Designing a minibinder for a metal-dependent transcriptional regulator

A phenylalanine, sitting beside a second one in a loop between helices, marks the site on this target, a metal-dependent transcriptional regulator from Candidatus Naiadarchaeales. The neighbouring helices carry a hydrophobic patch edged with charged residues. Every structure here, and every gain or loss in binding, is a computed estimate rather than a measurement.

Target sequence: MRKSEIESREMYLKAIYNIQRYEHRNARPVDVSKYLEVSKASVSEMVKKMRKQKLLVYKQGTAIRLTKQGLIGARKVTHHYKVLEDFFKRVLKLSEERAAKEACDLEHFFADDTITRLKRLTDTYSK

Starting binder, 82 residues: EEEEEILEELEKMFKKNDKFRKKFRILWLLYEKAPEKFGDIIREFFKEAKDLDVDDEEDRRALDRLFDRFIDRMYEKYEEKQ

In silico complex, binder last:
Amino acid sequence: MRKSEIESREMYLKAIYNIQRYEHRNARPVDVSKYLEVSKASVSEMVKKMRKQKLLVYKQGTAIRLTKQGLIGARKVTHHYKVLEDFFKRVLKLSEERAAKEACDLEHFFADDTITRLKRLTDTYSK
Amino acid sequence: EEEEEILEELEKMFKKNDKFRKKFRILWLLYEKAPEKFGDIIREFFKEAKDLDVDDEEDRRALDRLFDRFIDRMYEKYEEKQ
């Protein structure tokens, strides 16, 4: 399913980005496997596909590096997550744990325009 | 009664499409947690969405536009108090 495949790629983009940016370490395939709790074989297959799609650069034995296109995609999904998390916490008054879970579940499904609308609502509502 | 039937039909329809099920959940949470501010607007969303078919491409686009329109209406209603 193409929609399911797009969701999977965004999860990998976000994982690689988060390991590097927030855990301050190299994102090797084994690190991605642990982070996402998926098999090394699944990671290897997805890394191959994403390399063909020019979303990342990878040579065996090295850290995965996102291309400019990969970084744009990772930042977009991360931004969507943060807007949704903020909306759930501030507008819906959900706990930090539940807001994170709902935002993670929903981060792949909204267009940028919709996320912009949710951010505007959240910023105004929480005053 | 009629509201409950609309909600049941929408829930059934949206289970077929994960994207709209997720969008429906946001509206349901808003209805549950902030009914005083947004309940009437969200009920109007459900009434307008009930005749749309998520299996039809044009209706999926209409649902996307409807969702964005209702977020705009929530923002406008809240801003009117300032």

Each mutant is built on, and compared with, the best design so far, called the incumbent. Mutations are always in the binder, and the residues they touch belong to the target.

1. In the binder's fourth helix, D68 hydrogen-bonds to T114 and forms a salt bridge with R117, while Y75 packs against R120, L121 and T124. Is D68W/Y75H a better binder, a worse one or equivalent? Far worse, by prediction, with no reliable bound arrangement. Tryptophan cannot make the salt bridge and histidine offers less packing surface than tyrosine, so either could be responsible.

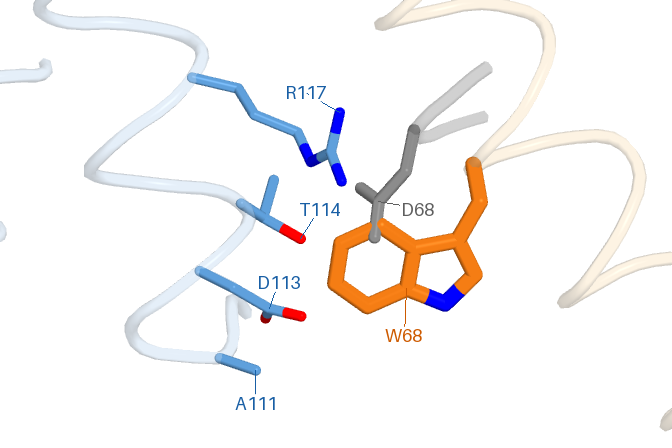
D68W beside target D113, T114 and R117, with the old side chain gray, the new one orange and the target's residues blue. These views use one predicted model apiece and draw its polar contacts as dashes; the discussion ignores those that don't recur across predictions.

2. K19, in the second helix, lies against the target's F109, and the terminal Q82 has no stable partner. Does K19M/Q82M weaken binding? Yes, it is predicted to. M82 reaches T124, but M19 lets go of F109 and binder K22 loses L106. New contacts along that helix, including a salt bridge from binder E32 to R98, apparently do not compensate. The starting design remains the incumbent.

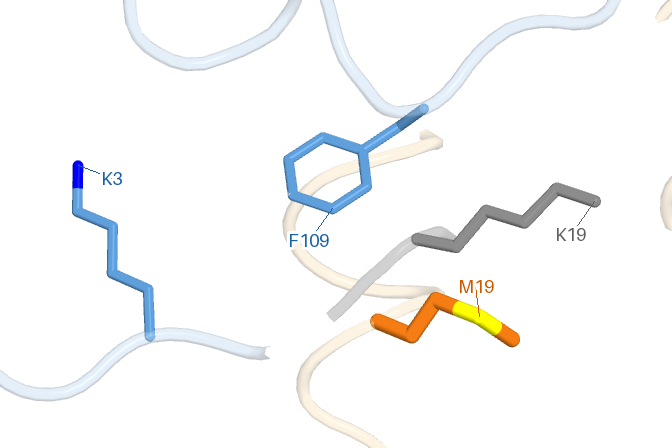
K19M with target K3 and F109.

3. Also in the second helix, K22 rests on L106 and F109, and L29 just grazes F88, L92 and R98. What is the expected effect of K22M/L29V? Binding is expected to fall sharply, and the model cannot place the mutant with any certainty. Valine is shorter than leucine and less suited to a helix, which may matter, but the old contacts do not explain so large a drop.

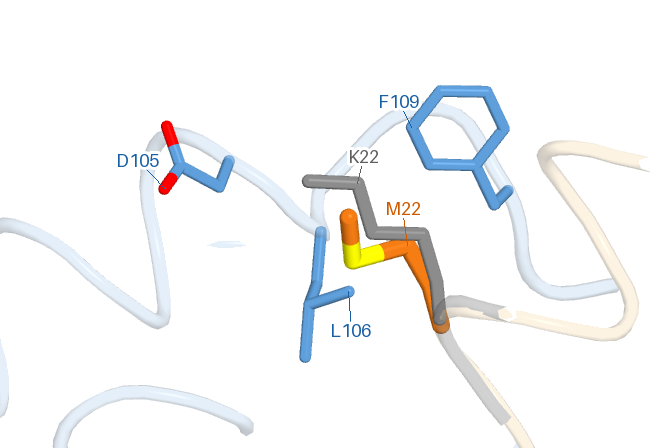
K22M, laid onto the earlier design's pose, with target D105, L106 and F109.

4. K19 still lies on F109, and Y75 on R120, L121 and T124. Relative to the incumbent, would K19D/Y75W raise or lower binding? Most likely lower it a great deal, as no dependable complex is predicted. Aspartate lacks the long hydrocarbon stem that lysine lays against a ring, and tryptophan may not fit the tyrosine's place.

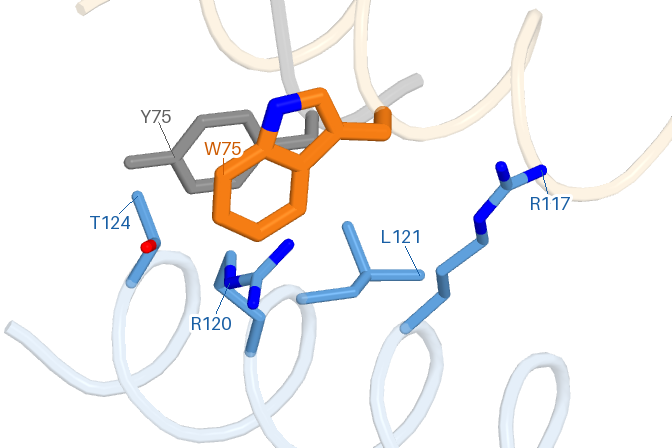
Y75W with target R117, R120, L121 and T124.

5. K23 leans on F110, and I26, a helical turn further on, sits among F87, F88 and F110. Does K23S/I26L show enhanced affinity? No, predicted affinity is greatly diminished and the docking becomes uncertain. Serine is probably too short to cover F110. Leucine is as hydrophobic as isoleucine but branches differently, which could matter among closely spaced rings.

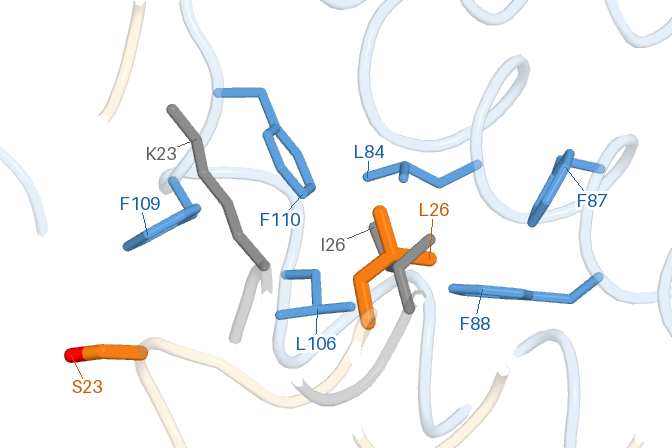
I26L and K23S with target F87, F88, F109 and F110.

6. L30, in the second helix, touches F87 and L92. Y78, in the fourth, packs against T124 and Y125 and hydrogen-bonds to the Y125 backbone. How does L30E/Y78N rate: better, worse or equivalent? Much worse in the prediction, with no trustworthy binding mode. Pressing a carboxylate against a hydrophobic patch is a plausible cause, though the asparagine may contribute.

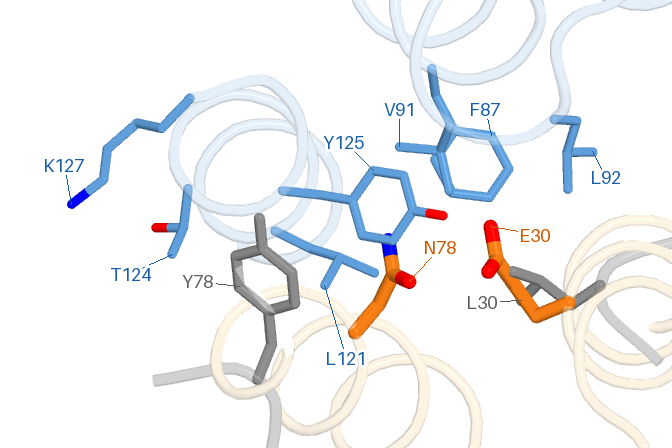
Y78N and L30E, laid onto the earlier design's pose, with target F87, L92, T124 and Y125.

7. K23 contacts F110, while K37, in the third helix, only brushes Y125. Might K23F/K37Y be a weaker binder? Yes, it is predicted to be far weaker, and its position on the target is unresolved. Aromatic partners do not guarantee that another ring will fit. Perhaps these spots need flexible side chains, or the binder misses the positive charges.

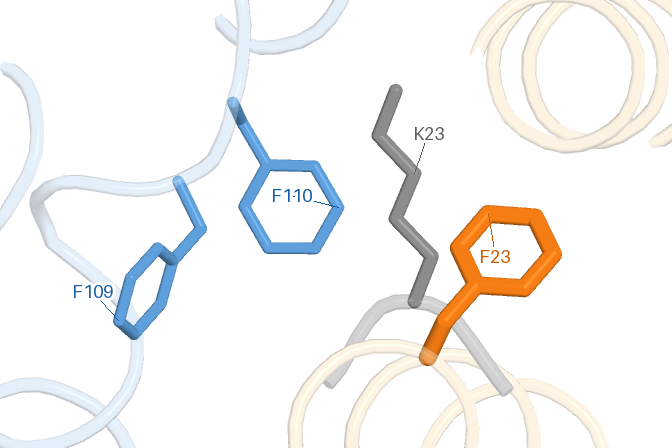
K23F with target F109 and F110.

8. Again K23 meets F110, and Y78 meets T124 and Y125. In short, what should K23R/Y78D do to binding? It is expected to enhance it. R23 stays on F110, while D78 keeps contact with Y125 and hydrogen-bonds to both the backbone and side chain of S126. Binder R25 also gains L106 and M74 gains F87, although L30 slips off F87. The new hydrogen bonds may anchor the target's tail, and arginine's flat end suits an aromatic neighbour, but their shares cannot be separated. This mutant becomes the incumbent.

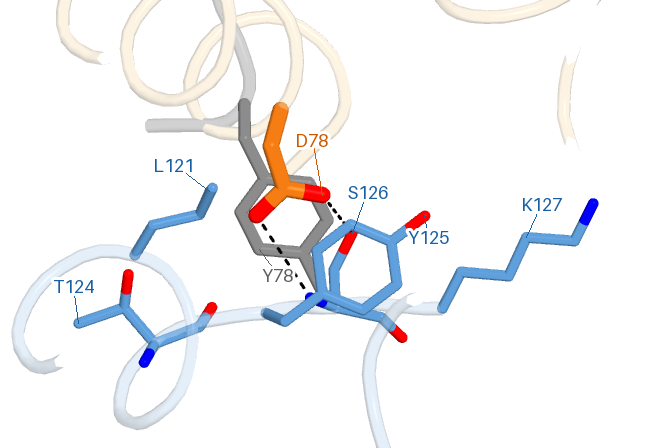
Y78D with target L121, T124, Y125 and S126.

9. K33, in the second helix, packs on L94 near the like-charged R98, and F67, in the fourth, sits against F110 and T114. Would K33T/F67Y push binding up or down? Steeply down, according to the model, which finds no convincing complex. Threonine removes a possible repulsion but may not reach L94, and tyrosine's hydroxyl could be awkward to bury beside F110.

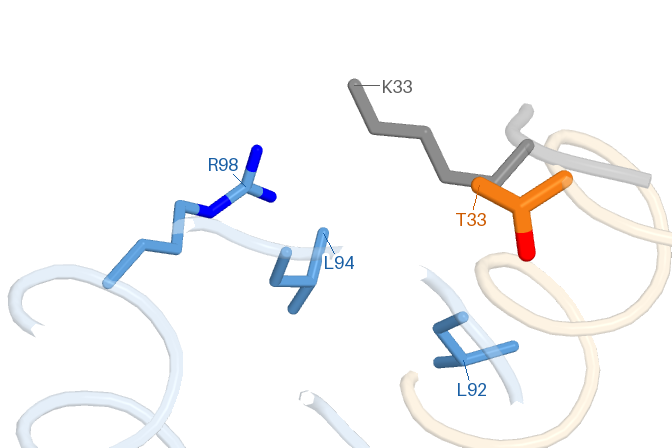
K33T with target L92, L94 and R98.

10. D18, in the second helix, makes only glancing contact with K3, while D68 engages T114 and R117. Does D18S/D68E have higher affinity than the incumbent? No, much lower affinity is predicted, without a settled docking. Glutamate keeps the charge but adds a carbon, so it may overshoot the hydrogen bond to T114. An effect of the serine cannot be excluded.

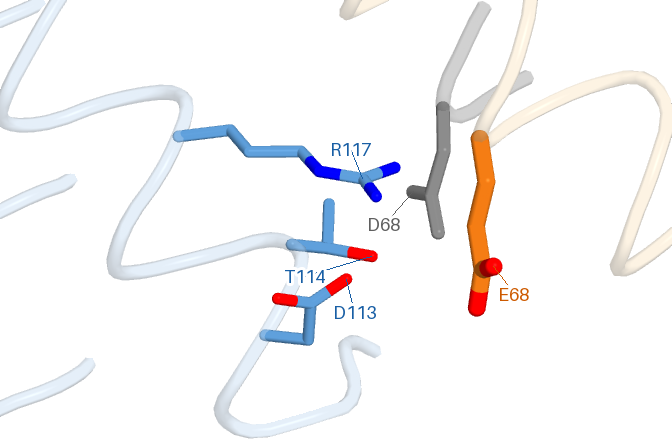
D68E with target D113, T114 and R117.

11. F38, in the third helix, skims Y125, and M74, in the fourth, nestles against F87 and L121. Is F38L/M74Y better, worse or equivalent? It is modelled as far worse, with no credible fit to the target. A rigid tyrosine may crowd a space that methionine can bend into, and leucine gives up the ring next to Y125.

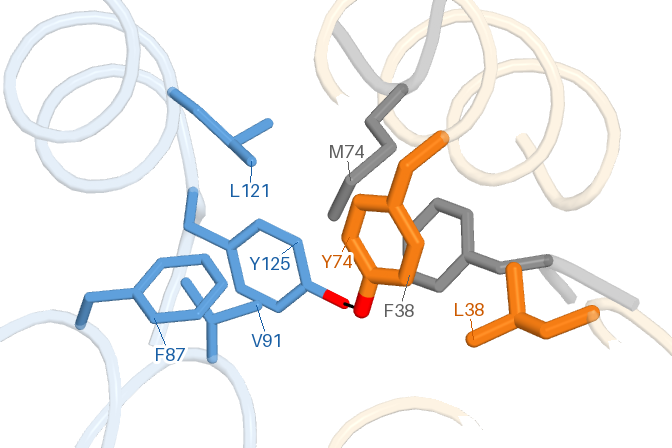
M74Y and F38L with target F87, V91, L121 and Y125.

12. D18 remains at the fringe of K3, and D68 still holds T114 and R117. Would D18E/D68N make the binder weaker? No, it is predicted to be stronger. N68 gives up the salt bridge but still packs on R117, and hydrogen-bonds to D113 as well as T114. E18 reaches F109, despite nearing the like-charged E7, and binder F38 settles onto Y125. Unlike glutamate or tryptophan, asparagine keeps aspartate's size, and its amide can donate a hydrogen bond to an acid, which may explain part of the gain. Both mutations pass into the new incumbent.

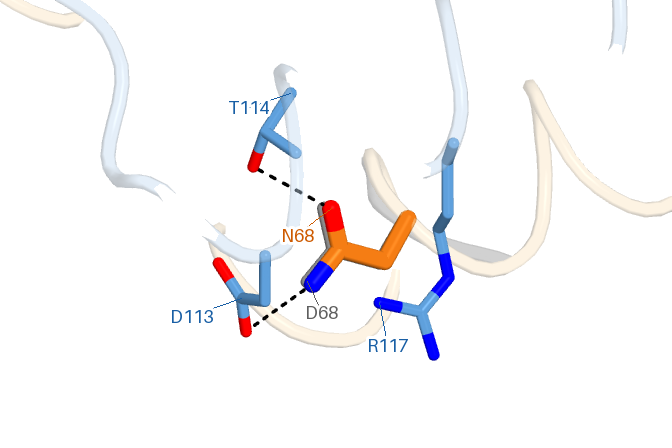
D68N with target D113, T114 and R117.

13. K37 now packs against Y125 and hydrogen-bonds to it, and D72, in the fourth helix, forms salt bridges with R117 and R120. What effect is expected from K37R/D72N? A large loss of binding, with the computed placement left in doubt. The swap of acid for amide here removes the charge facing both arginines, a likely cost. The bulkier R37 may also disturb the contact with Y125.

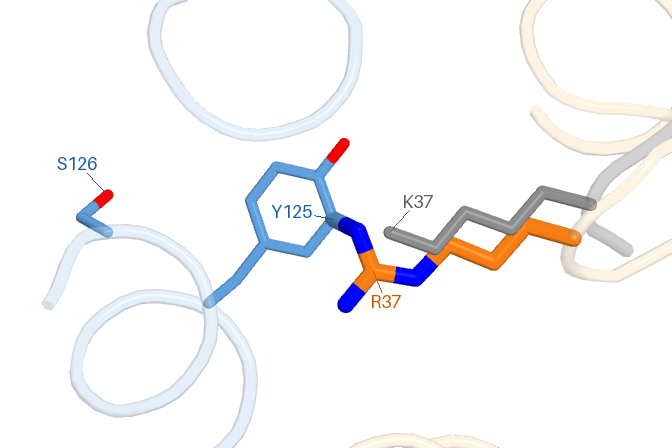
K37R with target Y125 and S126.

14. R23 lies on F110, and F38 on Y125. Compared with the incumbent, would R23K/F38E raise or lower binding? Lower it, the prediction says. K23 still touches F110, but E38 finds no lasting partner, binder K37 stops packing on Y125, and E18 leaves F109. Since the lysine keeps its contact, weaker packing around Y125 seems the likelier cause.

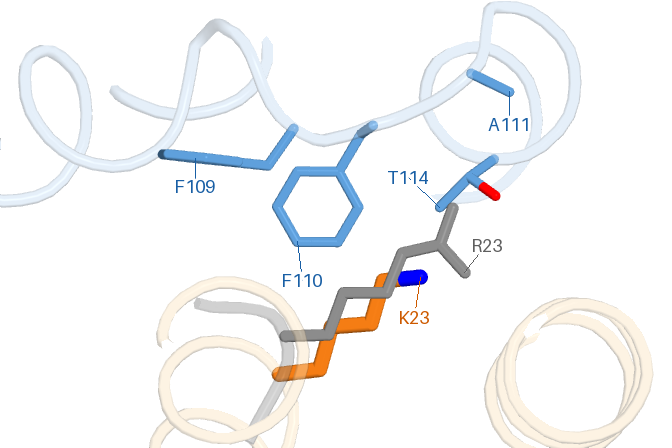
R23K with target F109, F110 and T114.

15. R25, in the second helix, forms a salt bridge with E102 and packs on L106, close to the positive R98. L30 touches F87 and L92. Does R25I/L30F improve affinity? No, computed affinity falls a long way and no clear bound structure emerges. Isoleucine cannot pair with E102, and phenylalanine may be too large for position 30.

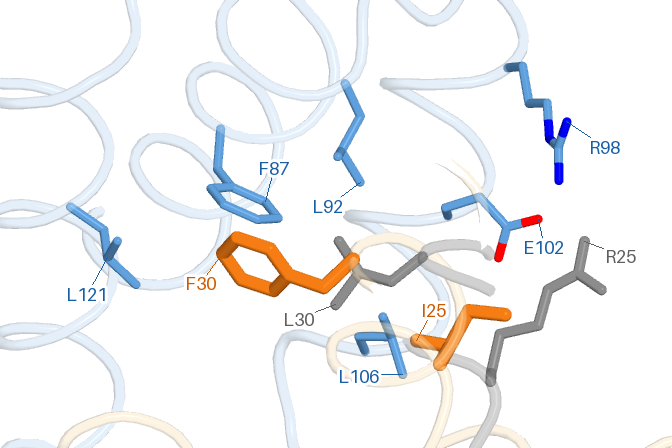
L30F and R25I with target F87, L92, R98, E102 and L106.

16. K22 rests on L106 and F109, and Q82 by now hydrogen-bonds to the T124 backbone and touches S126. Does K22E/Q82M come out better, worse or equivalent? Worse, as modelled. E22 preserves the lysine's packing, but M82 drops out of contact and binder K33 loses L94. The missing hydrogen bond is one plausible cost, and a new negative charge near the target's D105 is another.

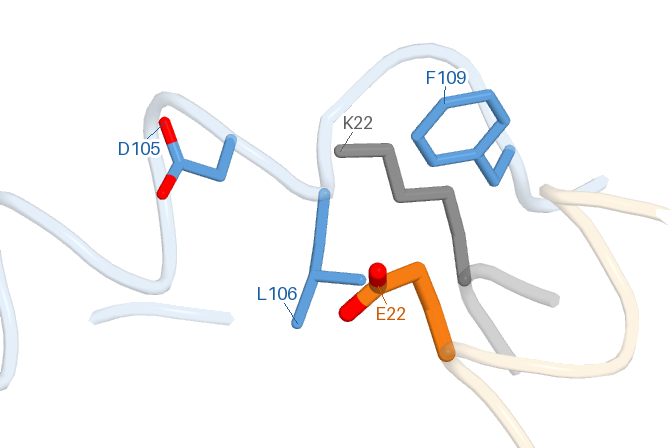
K22E with target D105, L106 and F109.

17. E18 touches F109 close to the acidic E7, and L30 sits against F87 and L92. Is E18R/L30V a weaker binder? No, the prediction makes it stronger. R18 forms a salt bridge with E7 and packs on M1. V30 keeps only L92, and binder K37 no longer packs on Y125. Turning repulsion into attraction probably drives the gain, though valine, still hydrophobic but smaller, may help too. This mutant replaces the incumbent.

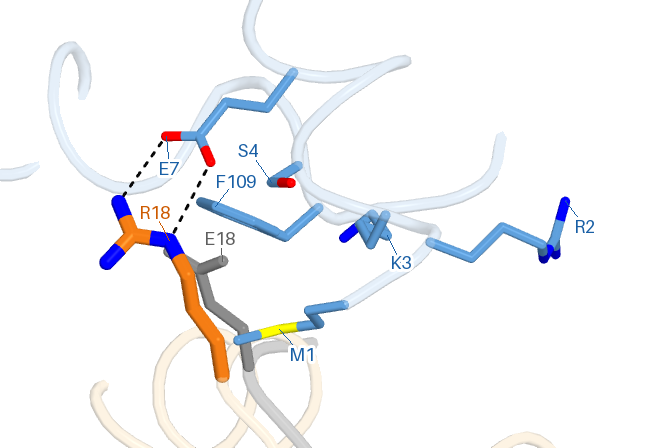
E18R with target M1, E7 and F109.

That design is the best overall. It differs from the start by D18R/K23R/L30V/D68N/Y78D and is predicted to bind far better, with a confidently modelled interface.

Final binder: EEEEEILEELEKMFKKNRKFRKRFRILWLVYEKAPEKFGDIIREFFKEAKDLDVDDEEDRRALDRLFNRFIDRMYEKDEEKQ

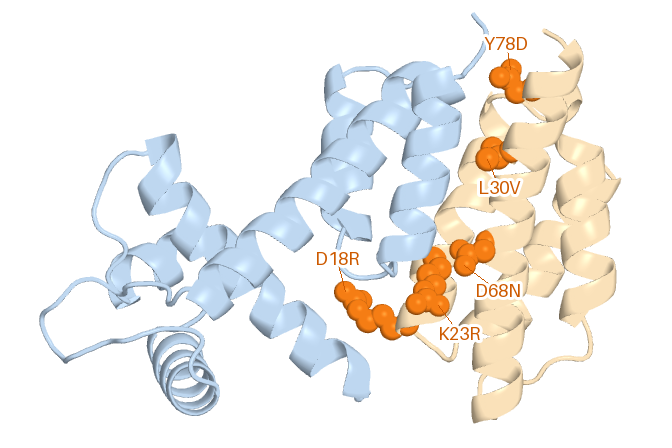
The whole final complex, with the target pale blue, the binder pale orange and side chains that differ from the start shown as orange spheres.

What does this target want from a binder? Because the mutations came in pairs, preferences at single positions are inferences. The predictions favor a well-fitted hydrophobic centre: binder I26, L29 and a modest aliphatic residue at 30 against target F88, L106, F110 and L92, with binder F67, I71 and M74 covering F110, L118, F87 and L121.

Along the second helix they favor long, positive side chains. Binder K19, K22 and R23 lie across the F109 and F110 loop, while R18 and R25 pair with target E7 and E102. The fourth helix does best with an asparagine at 68 for target D113 and T114, an acid at 72 for R117 and R120, and tyrosine at 75 against L121 and T124. At the target's tail, binder D78 and Q82 supply hydrogen bonds, while K37 and F38 engage Y125.

The predictions argue against extra bulk at binder positions 30, 67, 68 and 74, acids at 30 or 38 where they face hydrophobic or aromatic residues, short replacements at 19 and 23, and removal of the charges at 25 and 72.